The starting design is a nanobody that sets all three CDR loops against a helix-turn-helix protein from the Parcubacteria group, annotated as DeoR-type.

Target: MKANAAKQNRKQKKLEKILGLLNTKGKITNDEVEKLLHVSDATATRYLSALEKEGRIRQVGKTGAGVVYTKV

Starting nanobody: DVQLVESGGGVVQPGGSLRLSCVASGYSVSYLEMGWYRQAPGKEREKVAHIDDDGFTDYADSAKGRFTISRDESKNTVYLQMNSLRPEDTAAYYCRAYNDVSSRLYWGQGTLVTVSS

Computed backbone of the complex, before any changes:
């Protein structure tokens, strides 16, 4: 229970770092999340998907180069 | 501070296997973003595998299906099991850890893997 809560708190802090970067830049990419958090592109995508599922960000651009995320 | 010590490198024939170990001290591997990177002479260091602090794993295309990253929290160790080794896997292999609380990145000293007949 406490170990699970501690891990959830750490994940939430990582998500807040992404939102903070987004607030500064207006839009962000998967690569920028990778550099911010020092994670793989798959992990960065998982975090961005979590924020999108929570309604906090939205994806702009569906295919090809130039997929970005903006605030909702 | 986190210290990382790699071991398990060596010389192996094509098709062989090796298991690399990265023993961490100073912090629990359960709370680190950890991965294996490699660098062949004259090439850039490249990601091979990653395990995040909640246990999710990811692999470079060159490693998928042959390499497995895993974590043993009781030994505070991260492993890279390398199967079906090829000459192009020859490189220095480095363990990397990132602590998101301190915003610090740590590298091990590297362990050499040579795949040759």
């Amino acid at each position: 229970m406490k170990a699970n809560a501690a891990k959830q708190n750490r994940k939430q802090k990582k998500l807040e770092k992404i939102l903070g970067l987004l607030n500064t830049k207006g839009k962000i990419t998967n690569d920028e999340v990778e550099k911010l958090l020092h994670v793989s592109d798959a992990t960065a995508t998982r975090y961005l998907s979590a924020l999108e599922k929570e309604g906090r960000i939205r994806q702009v651009g569906k295919t090809g180069a130039g997929v970005v995320y903006t605030k909702v | 501070d986190v210290q990382l010590v790699e071991s398990g490198g060596g010389v192996v024939q094509p098709g062989g296997s090796l298991r690399l170990s990265c023993v961490a001290s100073g912090y629990s591997v359960s709370y680190l973003e950890m991965g294996w990177y490699r660098q062949a002479p004259g090439k850039e260091r490249e990601k091979v595998a990653h395990i995040d602090d909640d246990g999710f794993t990811d692999y470079a295309d060159s490693a998928k299906g042959r390499f497995t990253i895993s974590r043993d929290e009781s030994k505070n160790t991260v492993y890279l099991q390398m199967n079906s080794l090829r000459p192009e896997d020859t490189a220095a292999y480095y363990c990397r850890a990132y602590n998101d609380v301190s915003s610090r990145l740590y590298w091990g000293q590297g362990t050499l893997v040579t795949v040759s007949s």

Structures and outcomes here are all predictions, with no measured affinity behind them. Numbering runs sequentially along each chain, not by an antibody scheme.

The target offers a basic helix carrying K7, R10, K14 and K17, and a neighboring stretch from L36 to Y47. The binder's E33 and D53 form salt bridges with K14, and its D100 forms one with R10. Binder Y98 rests on target L37 and H38, and binder F56 on target R46. Each round edits the incumbent, the best design so far.

Round one makes D100->G in CDR3. Besides pairing with R10, the aspartate lies against target K14 and hydrogen-bonds through the backbone to K17. The calculation favors the edit, and it carries forward. Glycine keeps the backbone bond, while binder Y27 and N99 gain contacts with R10 and Y98 bonds to the backbone of target L36. Shedding the side chain may let the loop settle better.

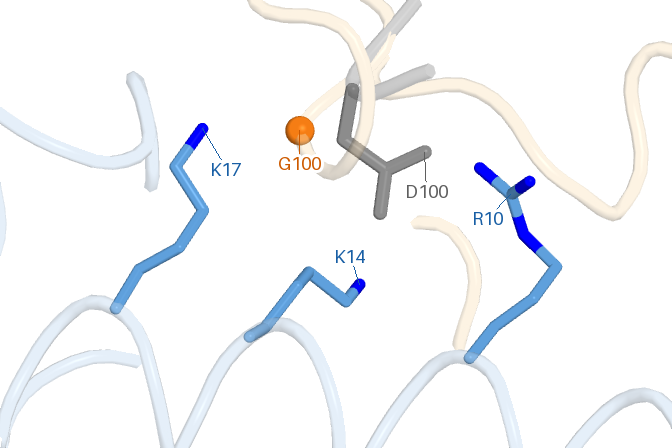
D100->G beside target R10, K14 and K17, with the old side chain gray, the new one orange and the target blue. Throughout, dashed lines are the polar contacts of just the one model drawn; the text follows the consensus of the predictions, so the two can differ.

Round two tries S103->Y, replacing a CDR3 serine that hydrogen-bonds to target K17. This is strongly disfavored. No reliable pose emerges, so crowding by the ring is only a guess.

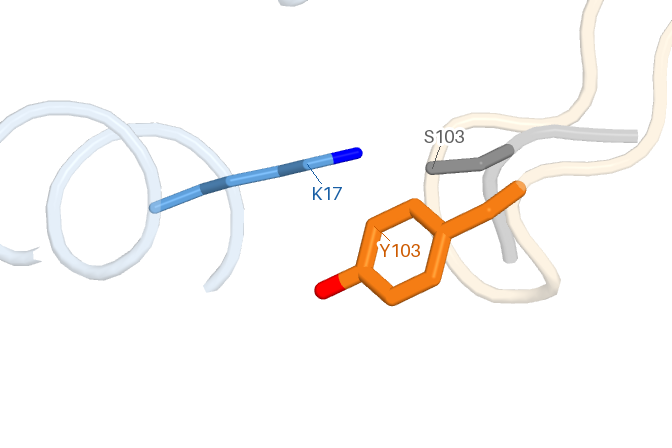
S103->Y with target K17.

Round three pairs D53->S with D54->E in CDR2. D53 has its K14 salt bridge and a backbone bond to target K7, while D54 only grazes K7 and Y47. The pair is favored and joins the incumbent. S53 hydrogen-bonds to K14, and E54 lies against target T43 and Y47, bonding to the latter. Binder D52 trades a salt bridge with target R46 for contacts with V39 and S40. Glutamate's reach plausibly helps, though the credit cannot be divided.

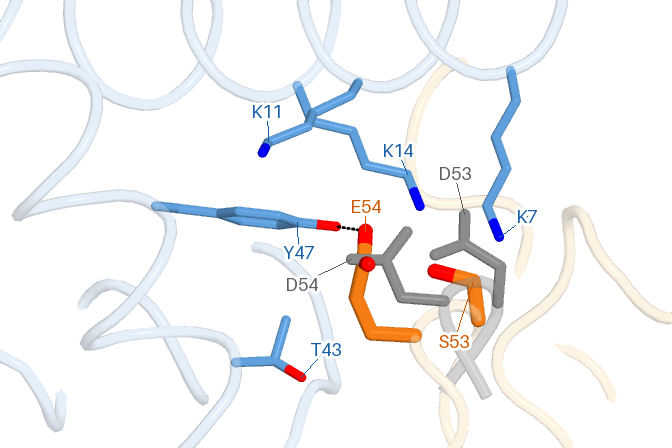
D53->S and D54->E among target K7, K14, T43 and Y47.

Round four combines S53->N and F56->L. The serine bonds to target K14, and the phenylalanine covers A42 and R46. The calculation strongly disfavors the combination. Without a dependable pose, the contacts cannot show which edit is responsible.

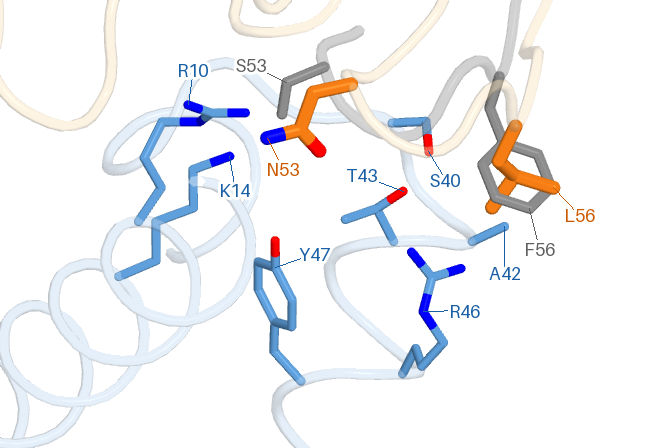
S53->N and F56->L near target K14, A42 and R46.

Round five brings D52->E and G100->V. D52 touches target V39 and bonds to S40 and T43, while G100 makes its backbone bond to K17. The variant is disfavored by a wide margin. E52 keeps those contacts and V100 lies against K14 and K17, but binder Y31, E33 and E54 each lose a contact. The extra bulk may nudge the loops out of place.

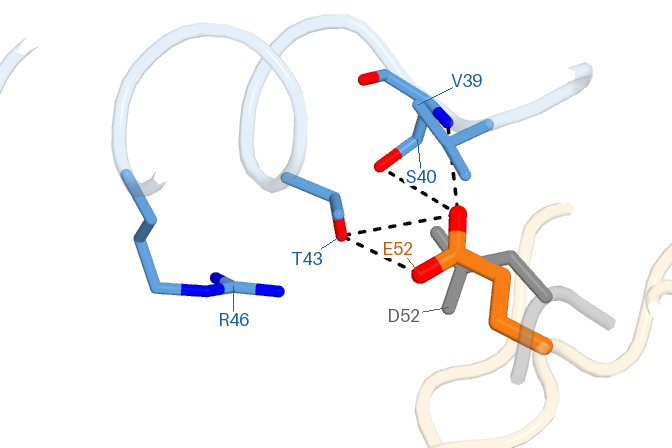
D52->E with target V39, S40, T43 and R46.

In round six, F56->D replaces the ring over target A42 and R46, and G100->D restores aspartate at the backbone bond to K17. Together they are heavily disfavored. D56 bonds to target T43 and pairs with R46, and D100 touches K14. However, the Y98 and N99 hydrogen bonds gained in round one vanish, which casts suspicion on position 100.

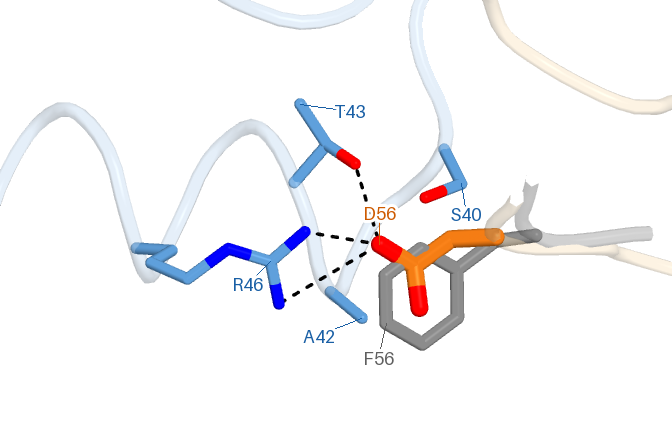
F56->D beside target A42, T43 and R46.

Round seven applies N99->D and G100->D, where the asparagine bonds to target R10 and the glycine backbone to K17. The calculation comes down firmly against them. D99 forms a salt bridge with R10 and D100 with K14, so the contacts leave the result unexplained. Glycine may allow a loop shape that aspartate strains.

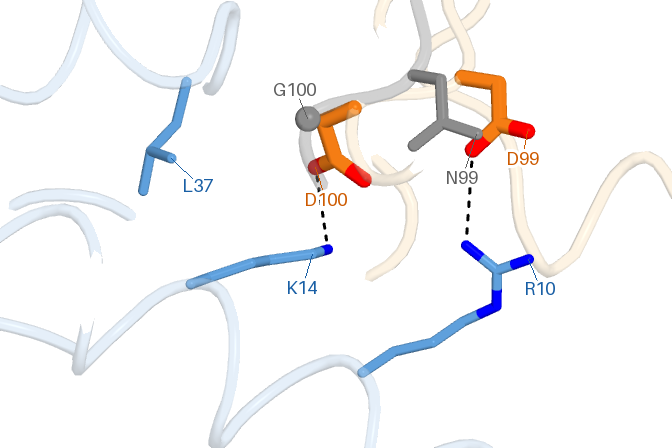
N99->D and G100->D with target R10 and K14.

Round eight tests Y98->W. The tyrosine sits on target L37 and H38 and bonds to the L36 backbone. Tryptophan is strongly disfavored and yields no trustworthy pose. The site probably suits tyrosine's particular shape and hydroxyl.

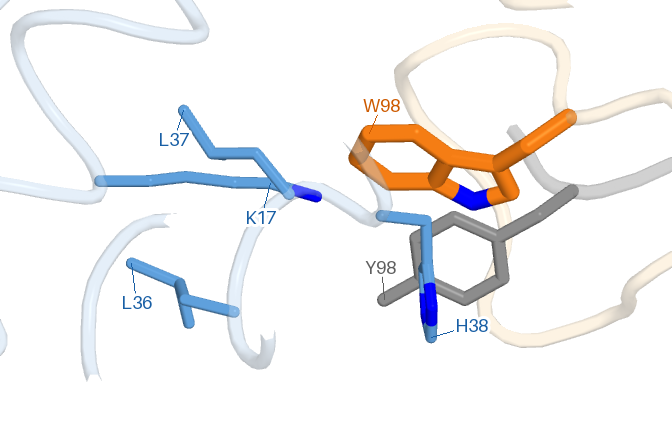
Y98->W against target L36, L37 and H38.

Round nine joins F56->L, at the contact with target A42 and R46, to N99->Q, at the bond to R10. The result is sharply disfavored, with no convincing pose. Leucine at 56 is common to this round and round four, but is never tested alone.

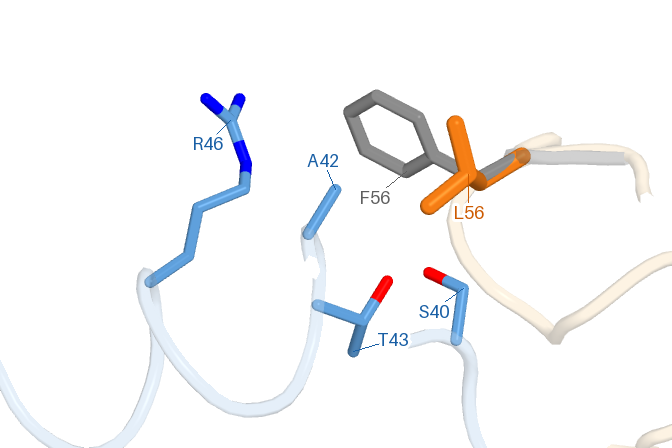
F56->L near target A42 and R46, with the variant laid onto the earlier design's pose.

Round ten makes Y31->D and N99->D. The CDR1 tyrosine leans on target K7 and R10, and the asparagine bonds to R10. The calculation favors both together, giving a new incumbent. D31 touches R10 and bonds to it through the backbone, and D99 forms a salt bridge with it, though binder Y27 loses a hydrogen bond there. Added negative charge likely suits this basic helix. D99 also appeared in round seven, but without G100 or D31.

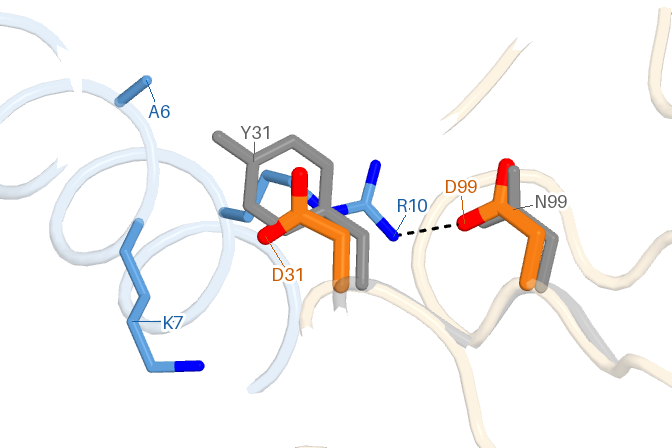
Y31->D and N99->D around target K7 and R10.

Round eleven tries Y98->L and V101->Q. Y98 holds target L36 through H38, while V101 nestles against R10, K13 and K14 and makes a backbone bond to K17. The pair is heavily disfavored, and the pose becomes uncertain. Either edit could remove important packing.

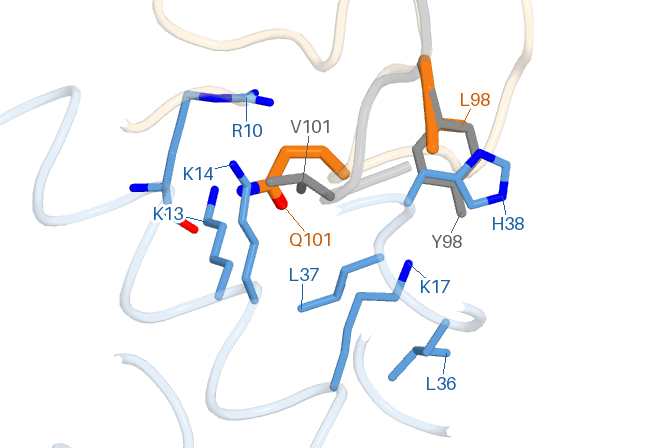
Y98->L and V101->Q near target R10, K14, L37 and H38, with the variant laid onto the earlier design's pose.

Round twelve takes F56->D alone, again replacing the ring on target A42 and R46. The calculation is about indifferent, so F56 stays. D56 bonds to T43 and pairs with R46, apparently offsetting the lost packing. This points to G100->D as the liability in round six, although the incumbent has since changed.

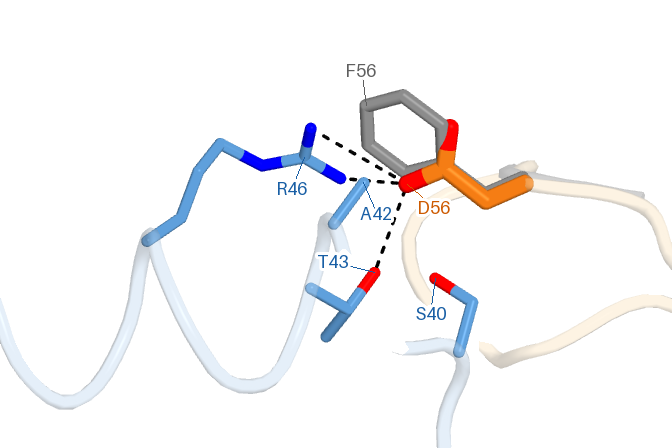
F56->D with target A42, T43 and R46.

Round thirteen makes E33->G, removing a CDR1 side chain that pairs with target K14 and touches H38 and V39. The edit is disfavored. Glycine makes no lasting contact, suggesting that the glutamate usefully links the target's two patches.

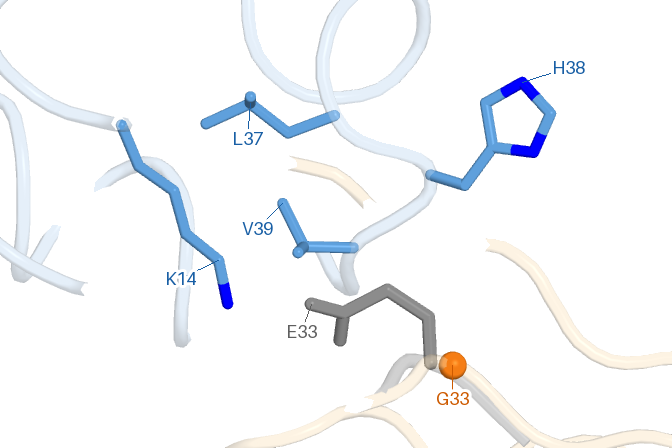
E33->G beside target K14, H38 and V39.

Round fourteen combines G100->D and S103->E, at two positions that bond to target K17. The calculation strongly disfavors them. D100 pairs with R10 and E103 with K17, but binder D52 loses its hold on target V39 and the S40 backbone, and E33 leaves H38. The new salt bridges may come at the expense of fit.

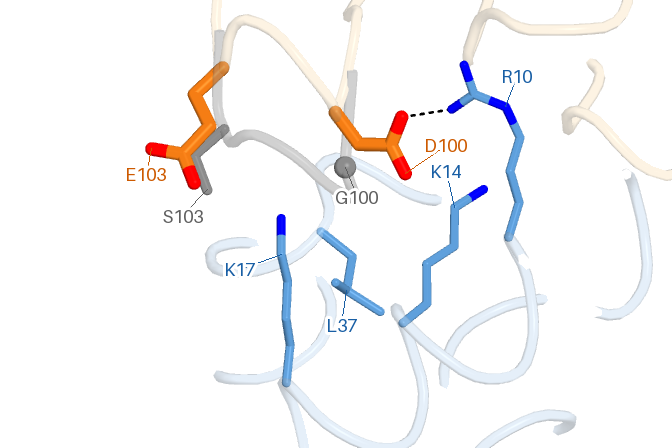
G100->D and S103->E with target R10, K14 and K17.

Round fifteen introduces L32->V and E33->D. L32 only brushes target R10, whereas E33 spans K14, H38 and V39. This variant is disfavored by a large margin. V32 stays peripheral, and D33 hardly reaches the glutamate's partners. Aspartate looks too short, though the valine could also disturb the loop.

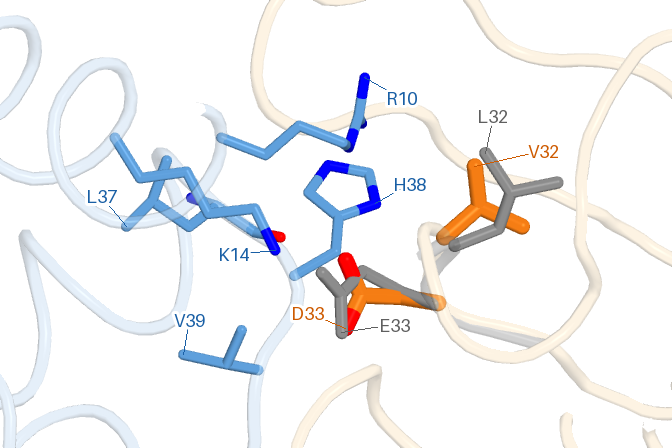
L32->V and E33->D near target R10, K14, H38 and V39.

Round sixteen makes Y27->E and V101->Y. Y27 rests on target R10, and V101 on R10, K13 and K14. The pair is strongly disfavored. E27 gains a salt bridge with R10, but Y101 loses K14 and binder D31 loses its backbone bond to R10. The larger ring may fit poorly against the helix.

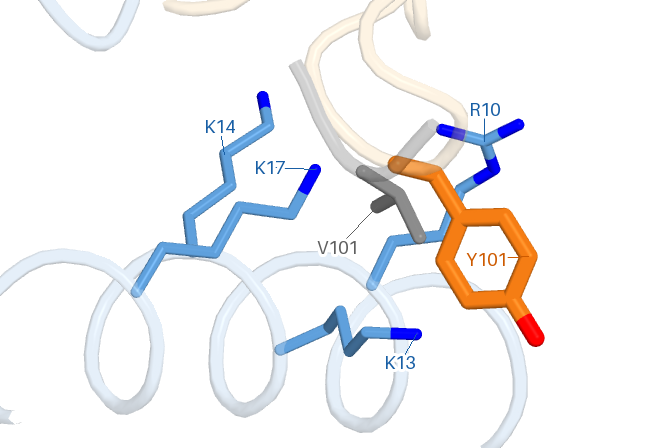
V101->Y against target R10, K13, K14 and K17.

The best design is the round-ten incumbent, carrying Y31->D, D53->S, D54->E, N99->D and D100->G. The calculation favors it greatly over the start and models its interface with confidence.

Final nanobody: DVQLVESGGGVVQPGGSLRLSCVASGYSVSDLEMGWYRQAPGKEREKVAHIDSEGFTDYADSAKGRFTISRDESKNTVYLQMNSLRPEDTAAYYCRAYDGVSSRLYWGQGTLVTVSS

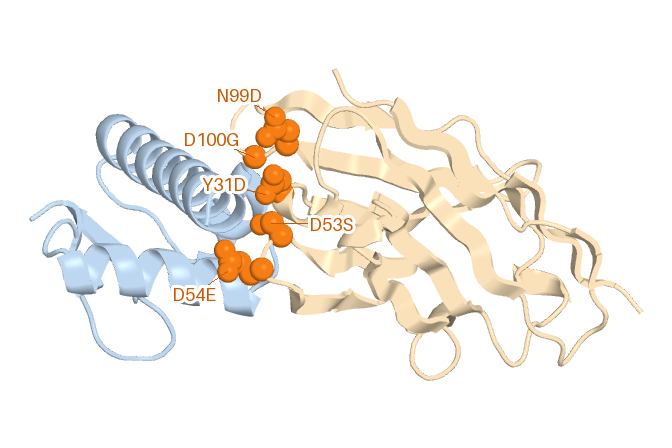
The final complex, with the target pale blue, the binder pale orange and the changed side chains as orange spheres.

Against this target, the predictions favor well-placed acids and a close fit. Along the basic helix, binder D31, D99 and Y27 gather around R10, the long E33 and small S53 meet K14, and compact V101 and S103 hold K17. Position 100 does best as glycine, and every variant that gives it a side chain again is disfavored.

On the neighboring patch, the predictions favor binder Y98 over target L36 to H38, D52 at S40 and T43, and E54 reaching R46 and Y47. Position 56 accepts phenylalanine or aspartate. They argue against replacing Y98, trimming E33, adding a ring at 103 and, less certainly, enlarging V101 or putting leucine at 56. Even on so basic a surface, an extra salt bridge does not reliably improve predicted binding.